Biochemist: The target is a putative RNA-binding protein from Trypanosoma brucei: GSHMRVQVSGLSDETTWHTLKDHLRQAGEVTFCKVFSGGRAVVEFVTPEDAARAITELQASELEGATLFLR

The starting binder is an antibody Fv, with heavy (HC) and light (LC) chains each numbered sequentially: VH: EVQLQQSGAEVVRSGASVKLSCTASGFTLSDYFTHWVKQRPEKGLEWIGWIFDEDFIDYVPKFQGKATMTADTSSNTAYLQLSSLTSEDTAVYYCNAQDPKLYRGMEYWGQGTLVTVSA VL: DIVMTQSQKFMSTSVGDRVSITCKASQNILSDLAWYQQKPGQSPKLMIYSASNRYTGVPDRFTGSGSGTDFTLTISNMQSEDLADYFCQQSLGQPLTFGAGTKLELK

Computed backbone of the complex, before any changes:
């Protein structure tokens, strides 16, 4: 697996790849973001440092009324 | 040089299963979203789902239980298994690889595999 | 599910004509729309992505326009090789969905 990739769960059904990507920019630049059914997503950051920051700093953050889990 | 090569046409009996393959060359399939698309002449294009890895697979509800998508990174090959075949499953099935980093539609299409379900 | 509607199932046209194919989404999809061309016996080919961007190698006579719910693929100076089925497809929401297609035919 890539150290630049982060798996996200707990997303609201309202969340699109656009809104998730905008939220995750707090941790760094995102190269891609894809939302799957069941409130899941796969996201890649430009650097592994940004991916690690996302997991640490955006853990349990809220987006569109839902609490996110990152790993 | 990017290419998706699909397995050959299949004629299978109603009630049986079939497994179709889609082998990538010129790129690493696991870096792409792999889509499967069904086409019947009067029904247009029907998206079956996509697979990125074992944990990220989505199916359109009508294909849940009918279709199973898998991938084998060592052979750079994606698979579509169709179970409990009926005449409604007679179609051409396409694989497609979409580069997630370029945000451009379904760029690379295989040549399609015709599945014919006989009574 | 986001329903993509192509109200024109068939369109009759002539070489040299300007042809507009429409596609309507059941909800706002921003500009997350692609157009595909398919000729008999061939795989679909990506023509337009992000509503208005021509894919590599697509002739300038193909123009995508629109945003939100109403989208148009316009072919100026239609050529015989442009006779094909055309499908729109949204990528904003899951599941990904296609329009039913519009077939261009000669008058």
């Amino acid at each position: 697996g890539s150290h630049m990739r982060v798996q996200v769960s707990g997303l609201s059904d309202e969340t699109t790849w656009h809104t998730l990507k905008d939220h995750l920019r707090q941790a760094g630049e995102v190269t891609f973001c894809k939302v799957f059914s069941g409130g899941r997503a796969v996201v890649e950051f430009v650097t592994p440092e940004d991916a690690a920051r996302a997991i640490t700093e955006l853990q349990a953050s809220e987006l569109e009324g839902a609490t996110l889990f990152l790993r | 040089e990017v290419q998706l090569q699909q397995s050959g046409a299949e004629v299978v009996r109603s009630g049986a299963s079939v497994k179709l393959s889609c082998t990538a060359s010129g790129f690493t399939l696991s870096d792409y979203f792999t889509h499967w698309v069904k086409q019947r002449p009067e029904k247009g294009l029907e998206w079956i789902g996509w697979i990125f890895d074992e944990d990220f697979i989505d199916y359109v509800p009508k294909f849940q239980g009918k279709a199973t998508m898998t991938a084998d990174t060592s052979s750079n090959t994606a698979y579509l298994q169709l179970s409990s075949l009926t005449s409604e499953d007679t179609a051409v099935y396409y694989c497609n690889a979409q580069d997630p980093k370029l945000y451009r539609g379904m760029e690379y299409w295989g040549q399609g595999t015709l599945v014919t379900v006989s009574a | 599910d986001i329903v993509m509607t192509q109200s024109q199932k068939f369109m009759s046209t002539s070489v040299g004509d300007r042809v507009s194919i429409t596609c309507k989404a059941s909800q706002n999809i921003l500009s997350d729309l692609a157009w595909y061309q398919q000729k008999p016996g061939q795989s679909p080919k990506l023509m337009i992505y992000s509503a208005s961007n021509r894919y590599t190698g697509v002739p300038d006579r193909f123009t995508g326009s629109g945003s939100g719910t109403d989208f148009t693929l316009t072919i100026s100076n239609m050529q015989s090789e442009d006779l094909a089925d055309y499908f729109c497809q949204q990528s904003l929401g899951q599941p990904l969905t296609f329009g039913a297609g519009t077939k261009l035919e000669l008058k």

What does the site look like?

Structural biologist: Every structure and binding effect here is predicted; none is measured. The HC covers the target's strands, where Phe32, Phe36 and Val42 lie among the charged Arg5, Lys34 and Glu44. HC Tyr103 and the LC meet a neighboring helix bearing Trp17 and His18.

Biochemist: Would LC Q94V likely compromise the binder's hold?

Structural biologist: Unlikely; the hold probably stays about the same. In CDR-L3, Gln94 only grazes target Val35, Phe36 and Ser37, and valine just brushes Val35, so little seems at stake. The start remains the working design.

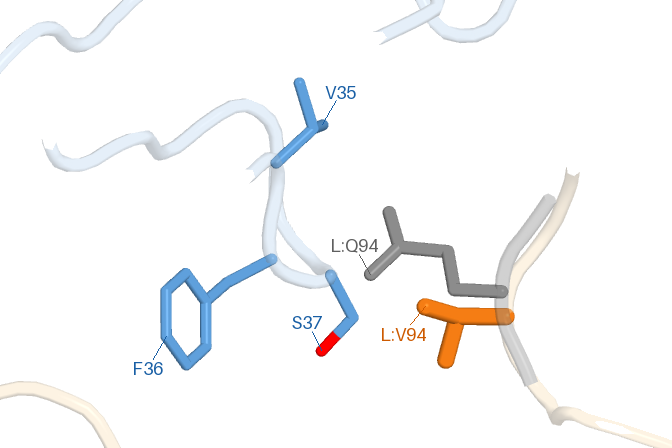
LC Q94V beside target Val35, Phe36 and Ser37, with the old side chain gray, the new one orange and target residues blue. Only one of the repeated predictions is pictured each time, with dashes for its possible hydrogen bonds; a bond that most other predictions lack is treated as absent in the text.

Biochemist: Would you expect HC Q98E to help engage the target?

Structural biologist: Yes, it should help greatly. Both residues at this CDR-H3 position only skim target Lys34, though HC Asp53 gains a salt bridge to target Arg5. A negative charge near lysine plausibly helps, but the local contacts don't explain so large a gain. The working design takes Glu98.

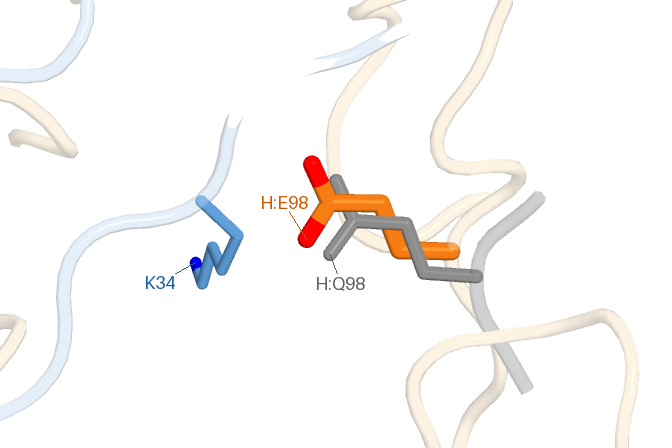
HC Q98E beside target Lys34.

Biochemist: If HC D55E were the only difference from the working design, would binding remain the same?

Structural biologist: No, it is predicted to increase. Asp55 in CDR-H2 has no lasting contact, whereas glutamate hydrogen-bonds to target Gln7, probably thanks to its longer reach. The mutation is kept.

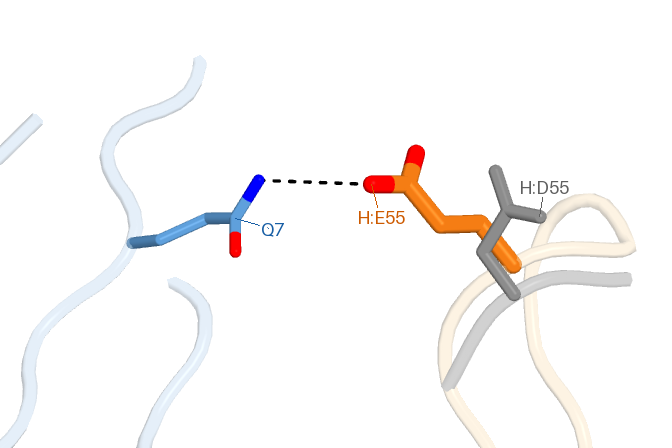
HC D55E beside target Gln7.

Biochemist: True or false: with HC F33V, HC H35F and LC L30Y, the binder no longer binds as well as the working design.

Structural biologist: True, predicted binding is weaker. In CDR-H1, Val33 keeps phenylalanine's contact with target Lys34 but loses Phe32, while HC Phe35 grazes that lysine where histidine had no steady partner. LC Tyr30 rests against target His18 as leucine did. Gains elsewhere, including a salt bridge from HC Glu98 to target Lys34, apparently don't compensate. No single mutation can be blamed, and all are dropped.

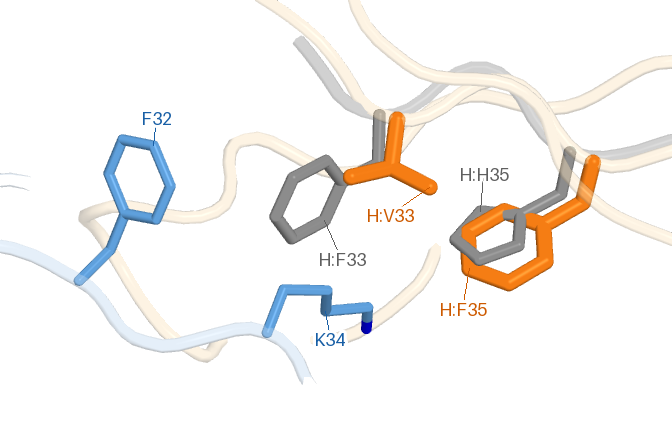
HC F33V and H35F beside target Phe32 and Lys34.

Biochemist: Is LC G93R likely to compromise the hold?

Structural biologist: Unlikely; it would probably tighten. Gly93 in CDR-L3 makes no steady contact. Arginine lies against target Glu14 and hydrogen-bonds to the backbone of Asp13 and Glu14. A long, positive donor seems to suit this acidic loop, and it joins the working design.

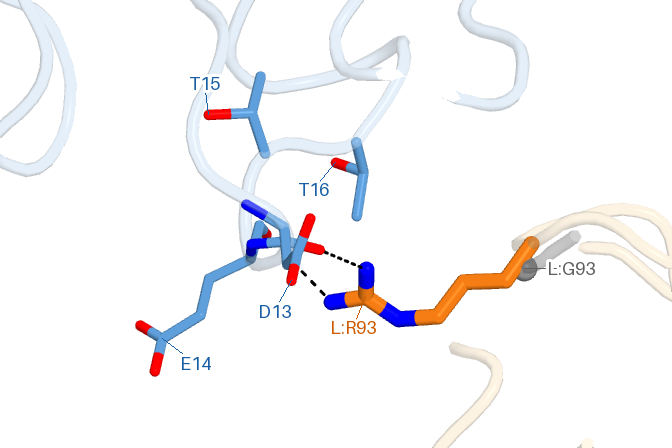
LC G93R beside target Asp13, Glu14, Thr15 and Thr16.

Biochemist: Should HC P100L help engagement?

Structural biologist: No, it should hinder it. Proline and leucine both sit against target Phe32 from CDR-H3. HC Glu98 gains a salt bridge to target Lys34, but HC Asp53 loses its own to target Arg5, and HC Lys101 leaves target Thr31. The extra bulk may shift the neighboring loops. The variant is set aside.

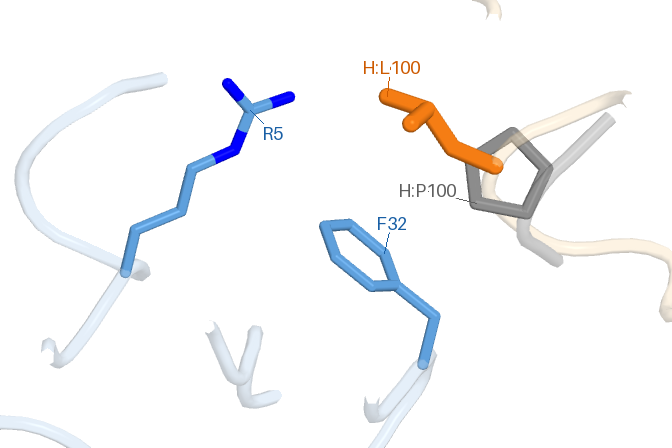
HC P100L beside target Arg5 and Phe32.

Biochemist: If HC F33V, F52Y and P100G were the only differences, would binding remain the same?

Structural biologist: No, modelled binding increases. In CDR-H2, Phe52 leaned on target Arg5 and Phe32; tyrosine, with its added hydroxyl, hydrogen-bonds to Arg5 and Glu44 and meets Phe32 and Val42. HC Val33 retains contact with target Phe32 and Lys34. HC Gly100 gives up proline's packing and only skims the strand, while the HC Ile57 backbone gains a hydrogen bond to target Arg40. This variant alone cannot apportion credit, and all three carry forward.

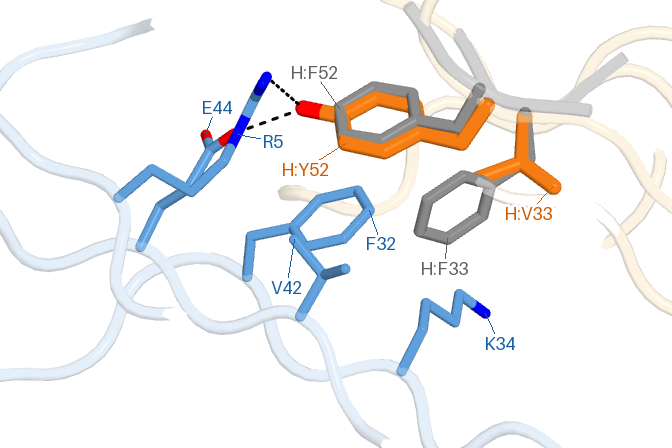
HC F52Y and F33V beside target Arg5, Phe32, Lys34, Val42 and Glu44.

Biochemist: True or false: with HC K101P, the binder no longer binds as well.

Structural biologist: True, it is expected to bind less well. Lys101 in CDR-H3 lies against target Phe32 and forms a salt bridge with Glu44. Proline trades those for contact with Thr31. Losing the charge pair probably outweighs the new packing of HC Leu102 against target Trp17 and Lys21. Lysine stays.

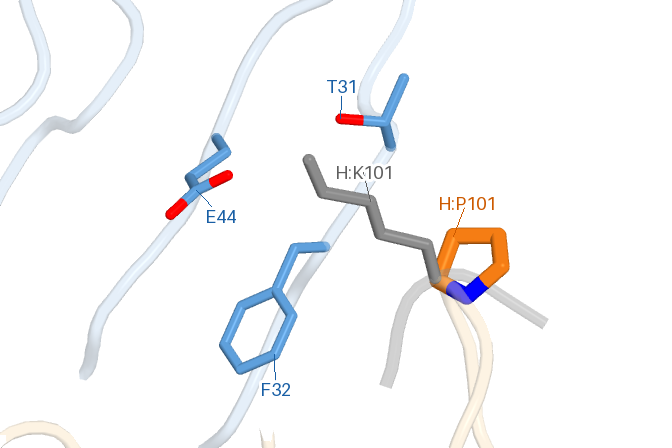
HC K101P beside target Thr31, Phe32 and Glu44.

Biochemist: Would HC G100L likely compromise the hold?

Structural biologist: Yes, it likely would. Leucine presses against target Phe32 and Lys34, which glycine hardly reaches, but HC Val33 loses both and HC Tyr52 loses Phe32. It seems to displace its neighbors, so the working design is unchanged.

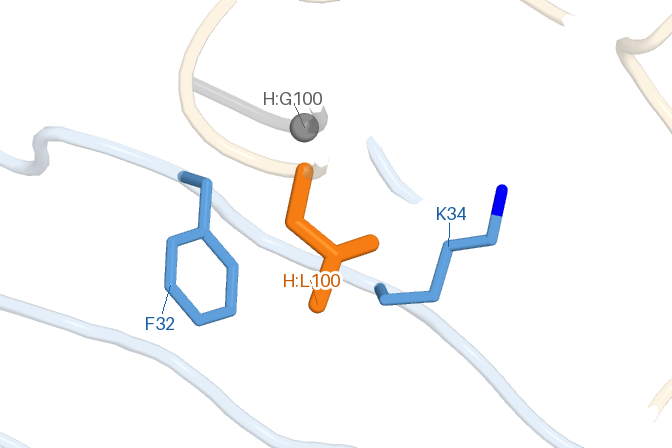
HC G100L beside target Phe32 and Lys34.

Biochemist: Would you expect HC F56H, HC Y103W and LC S91A to help?

Structural biologist: No, together they should hinder engagement. In CDR-H2, His56 keeps phenylalanine's contacts with target Gln7, Phe36 and Val42 but loses Arg5. In CDR-H3, Trp103 still meets target Trp17 but lacks tyrosine's hydrogen bonds to the backbone of Thr31, Phe32 and Cys33. LC Ala91 loses serine's faint touch on target Trp17. The missing hydrogen bonds are a plausible cause, though not an isolated one. None is kept.

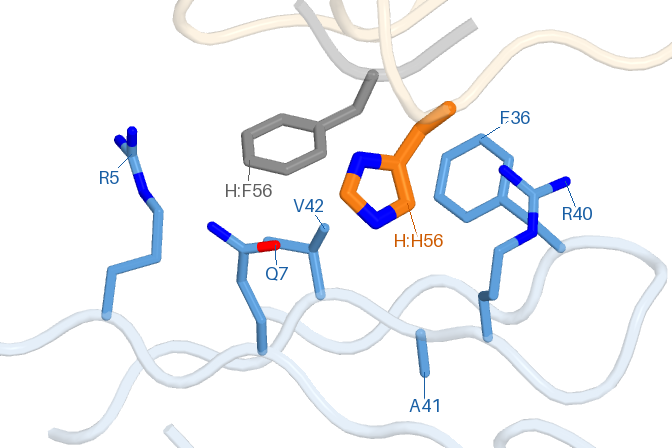
HC F56H beside target Arg5, Gln7, Phe36, Arg40, Ala41 and Val42.

Biochemist: With HC G100Q as the only difference, would binding remain the same?

Structural biologist: No, it is predicted to decrease. Glutamine makes fuller contact with target Phe32 than glycine does, but hydrogen bonds disappear between HC Tyr52 and target Glu44, and between HC Ile57 and target Arg40. Even a flexible, polar side chain may crowd this spot. Glycine stays.

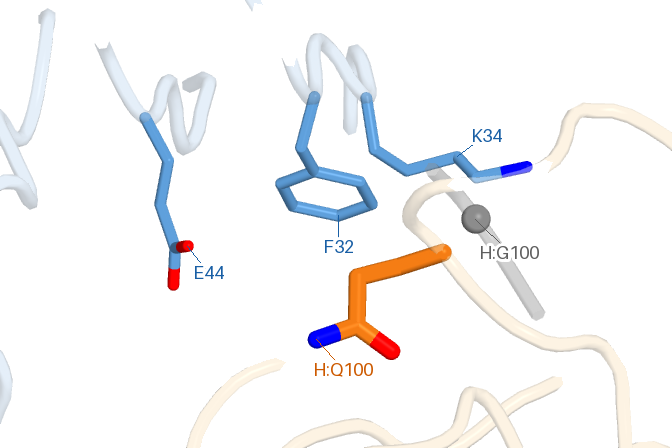
HC G100Q beside target Phe32, Lys34 and Glu44.

Biochemist: True or false: HC I57K leaves the binder binding less well.

Structural biologist: True, in the prediction. Ile57 in CDR-H2 hydrogen-bonds through its backbone to target Arg40, whereas lysine only brushes Phe36 and Arg40. The HC Glu55 backbone picks up a bond to that arginine, but an added positive charge nearby may be unfavorable. Isoleucine is retained.

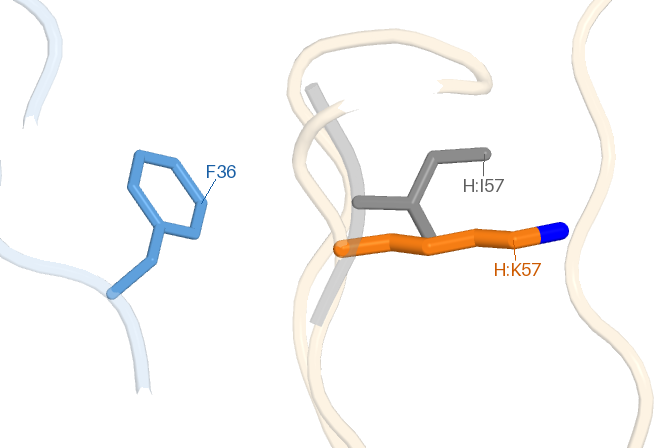
HC I57K beside target Phe36.

Biochemist: Would HC G100P likely loosen the hold?

Structural biologist: Yes, probably. Restoring proline restores its packing against target Phe32, but HC Val33 loses that residue and HC Tyr52 loses its hydrogen bond to target Glu44. This reversal isolates one of the earlier combined mutations, suggesting that glycine itself contributes. It stays.

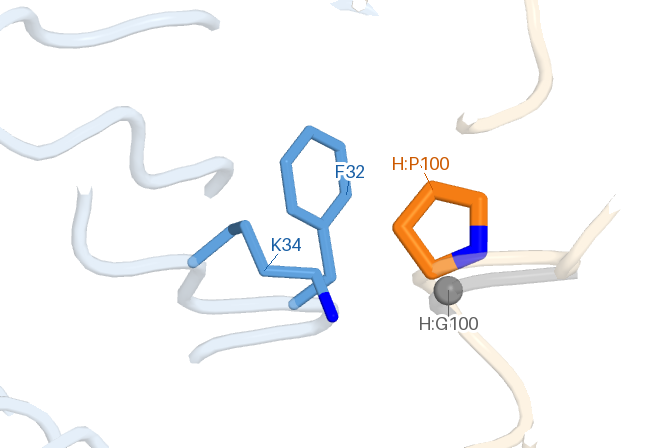
HC G100P beside target Phe32 and Lys34.

Biochemist: Would you expect LC Q94L to help?

Structural biologist: No, predicted engagement seems unaffected. LC Gln94 now rests against target Phe36, and leucine does likewise, so the greasier side chain apparently adds little. Glutamine remains.

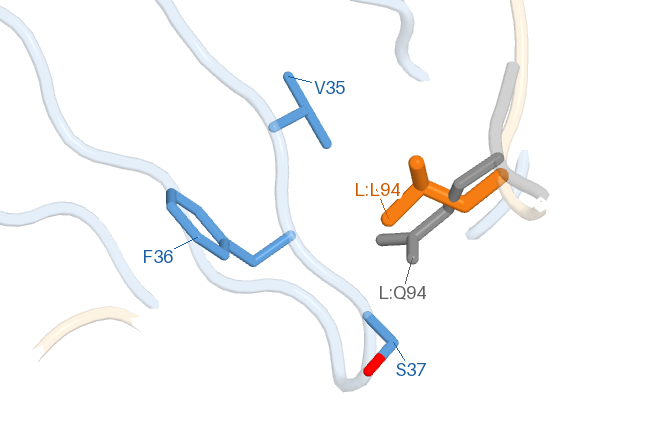
LC Q94L beside target Val35, Phe36 and Ser37.

Biochemist: If HC G100F were the only difference, would binding remain the same?

Structural biologist: No, computed binding decreases. The ring covers target Phe32 and Lys34, which glycine only skims, but HC Val33 and Tyr52 lose Phe32, and the tyrosine's bond to target Glu44 goes. HC Lys101 also nears the like-charged target Arg5. Crowding again seems likely, and the mutation is dropped.

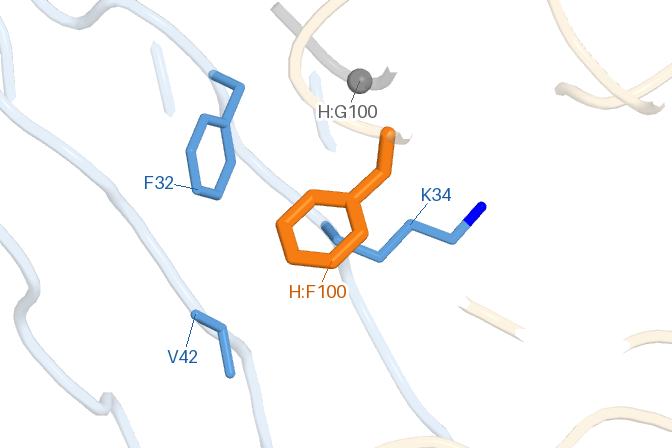
HC G100F beside target Phe32, Lys34 and Val42.

Biochemist: Which design comes out best overall?

Structural biologist: The one with HC F33V, F52Y, D55E, Q98E and P100G, plus LC G93R. It is predicted to bind far better than the start, with a confidently modelled interface: VH: EVQLQQSGAEVVRSGASVKLSCTASGFTLSDYVTHWVKQRPEKGLEWIGWIYDEEFIDYVPKFQGKATMTADTSSNTAYLQLSSLTSEDTAVYYCNAEDGKLYRGMEYWGQGTLVTVSA VL: DIVMTQSQKFMSTSVGDRVSITCKASQNILSDLAWYQQKPGQSPKLMIYSASNRYTGVPDRFTGSGSGTDFTLTISNMQSEDLADYFCQQSLRQPLTFGAGTKLELK

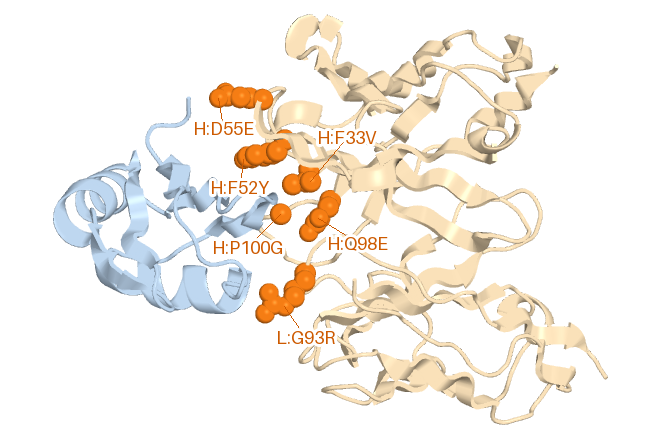
The final complex, with the target pale blue, the binder pale orange and side chains that differ from the start as orange spheres.

Biochemist: So what does this target want from a binder?

Structural biologist: The predictions favor aromatics at HC 50, 52 and 56 over the target's Phe32, Phe36 and Val42, and tyrosine at HC 103 to meet target Trp17 and the strand backbone. Around them, they favor complementary charges: in the final model, HC Asp53, Asp58, Glu98 and Lys101 pair with target Arg5, Arg40, Lys34 and Glu44, respectively. Glutamate is preferred to aspartate at HC 55. LC Leu30 and Asp32 hold the target's helix, while LC Arg93 reaches its acidic loop.

They also favor glycine at HC 100, where every larger residue tried adds packing but costs its neighbors contacts. They argue against proline at HC 101 and lysine at HC 57, and show no benefit from valine or leucine at LC 94.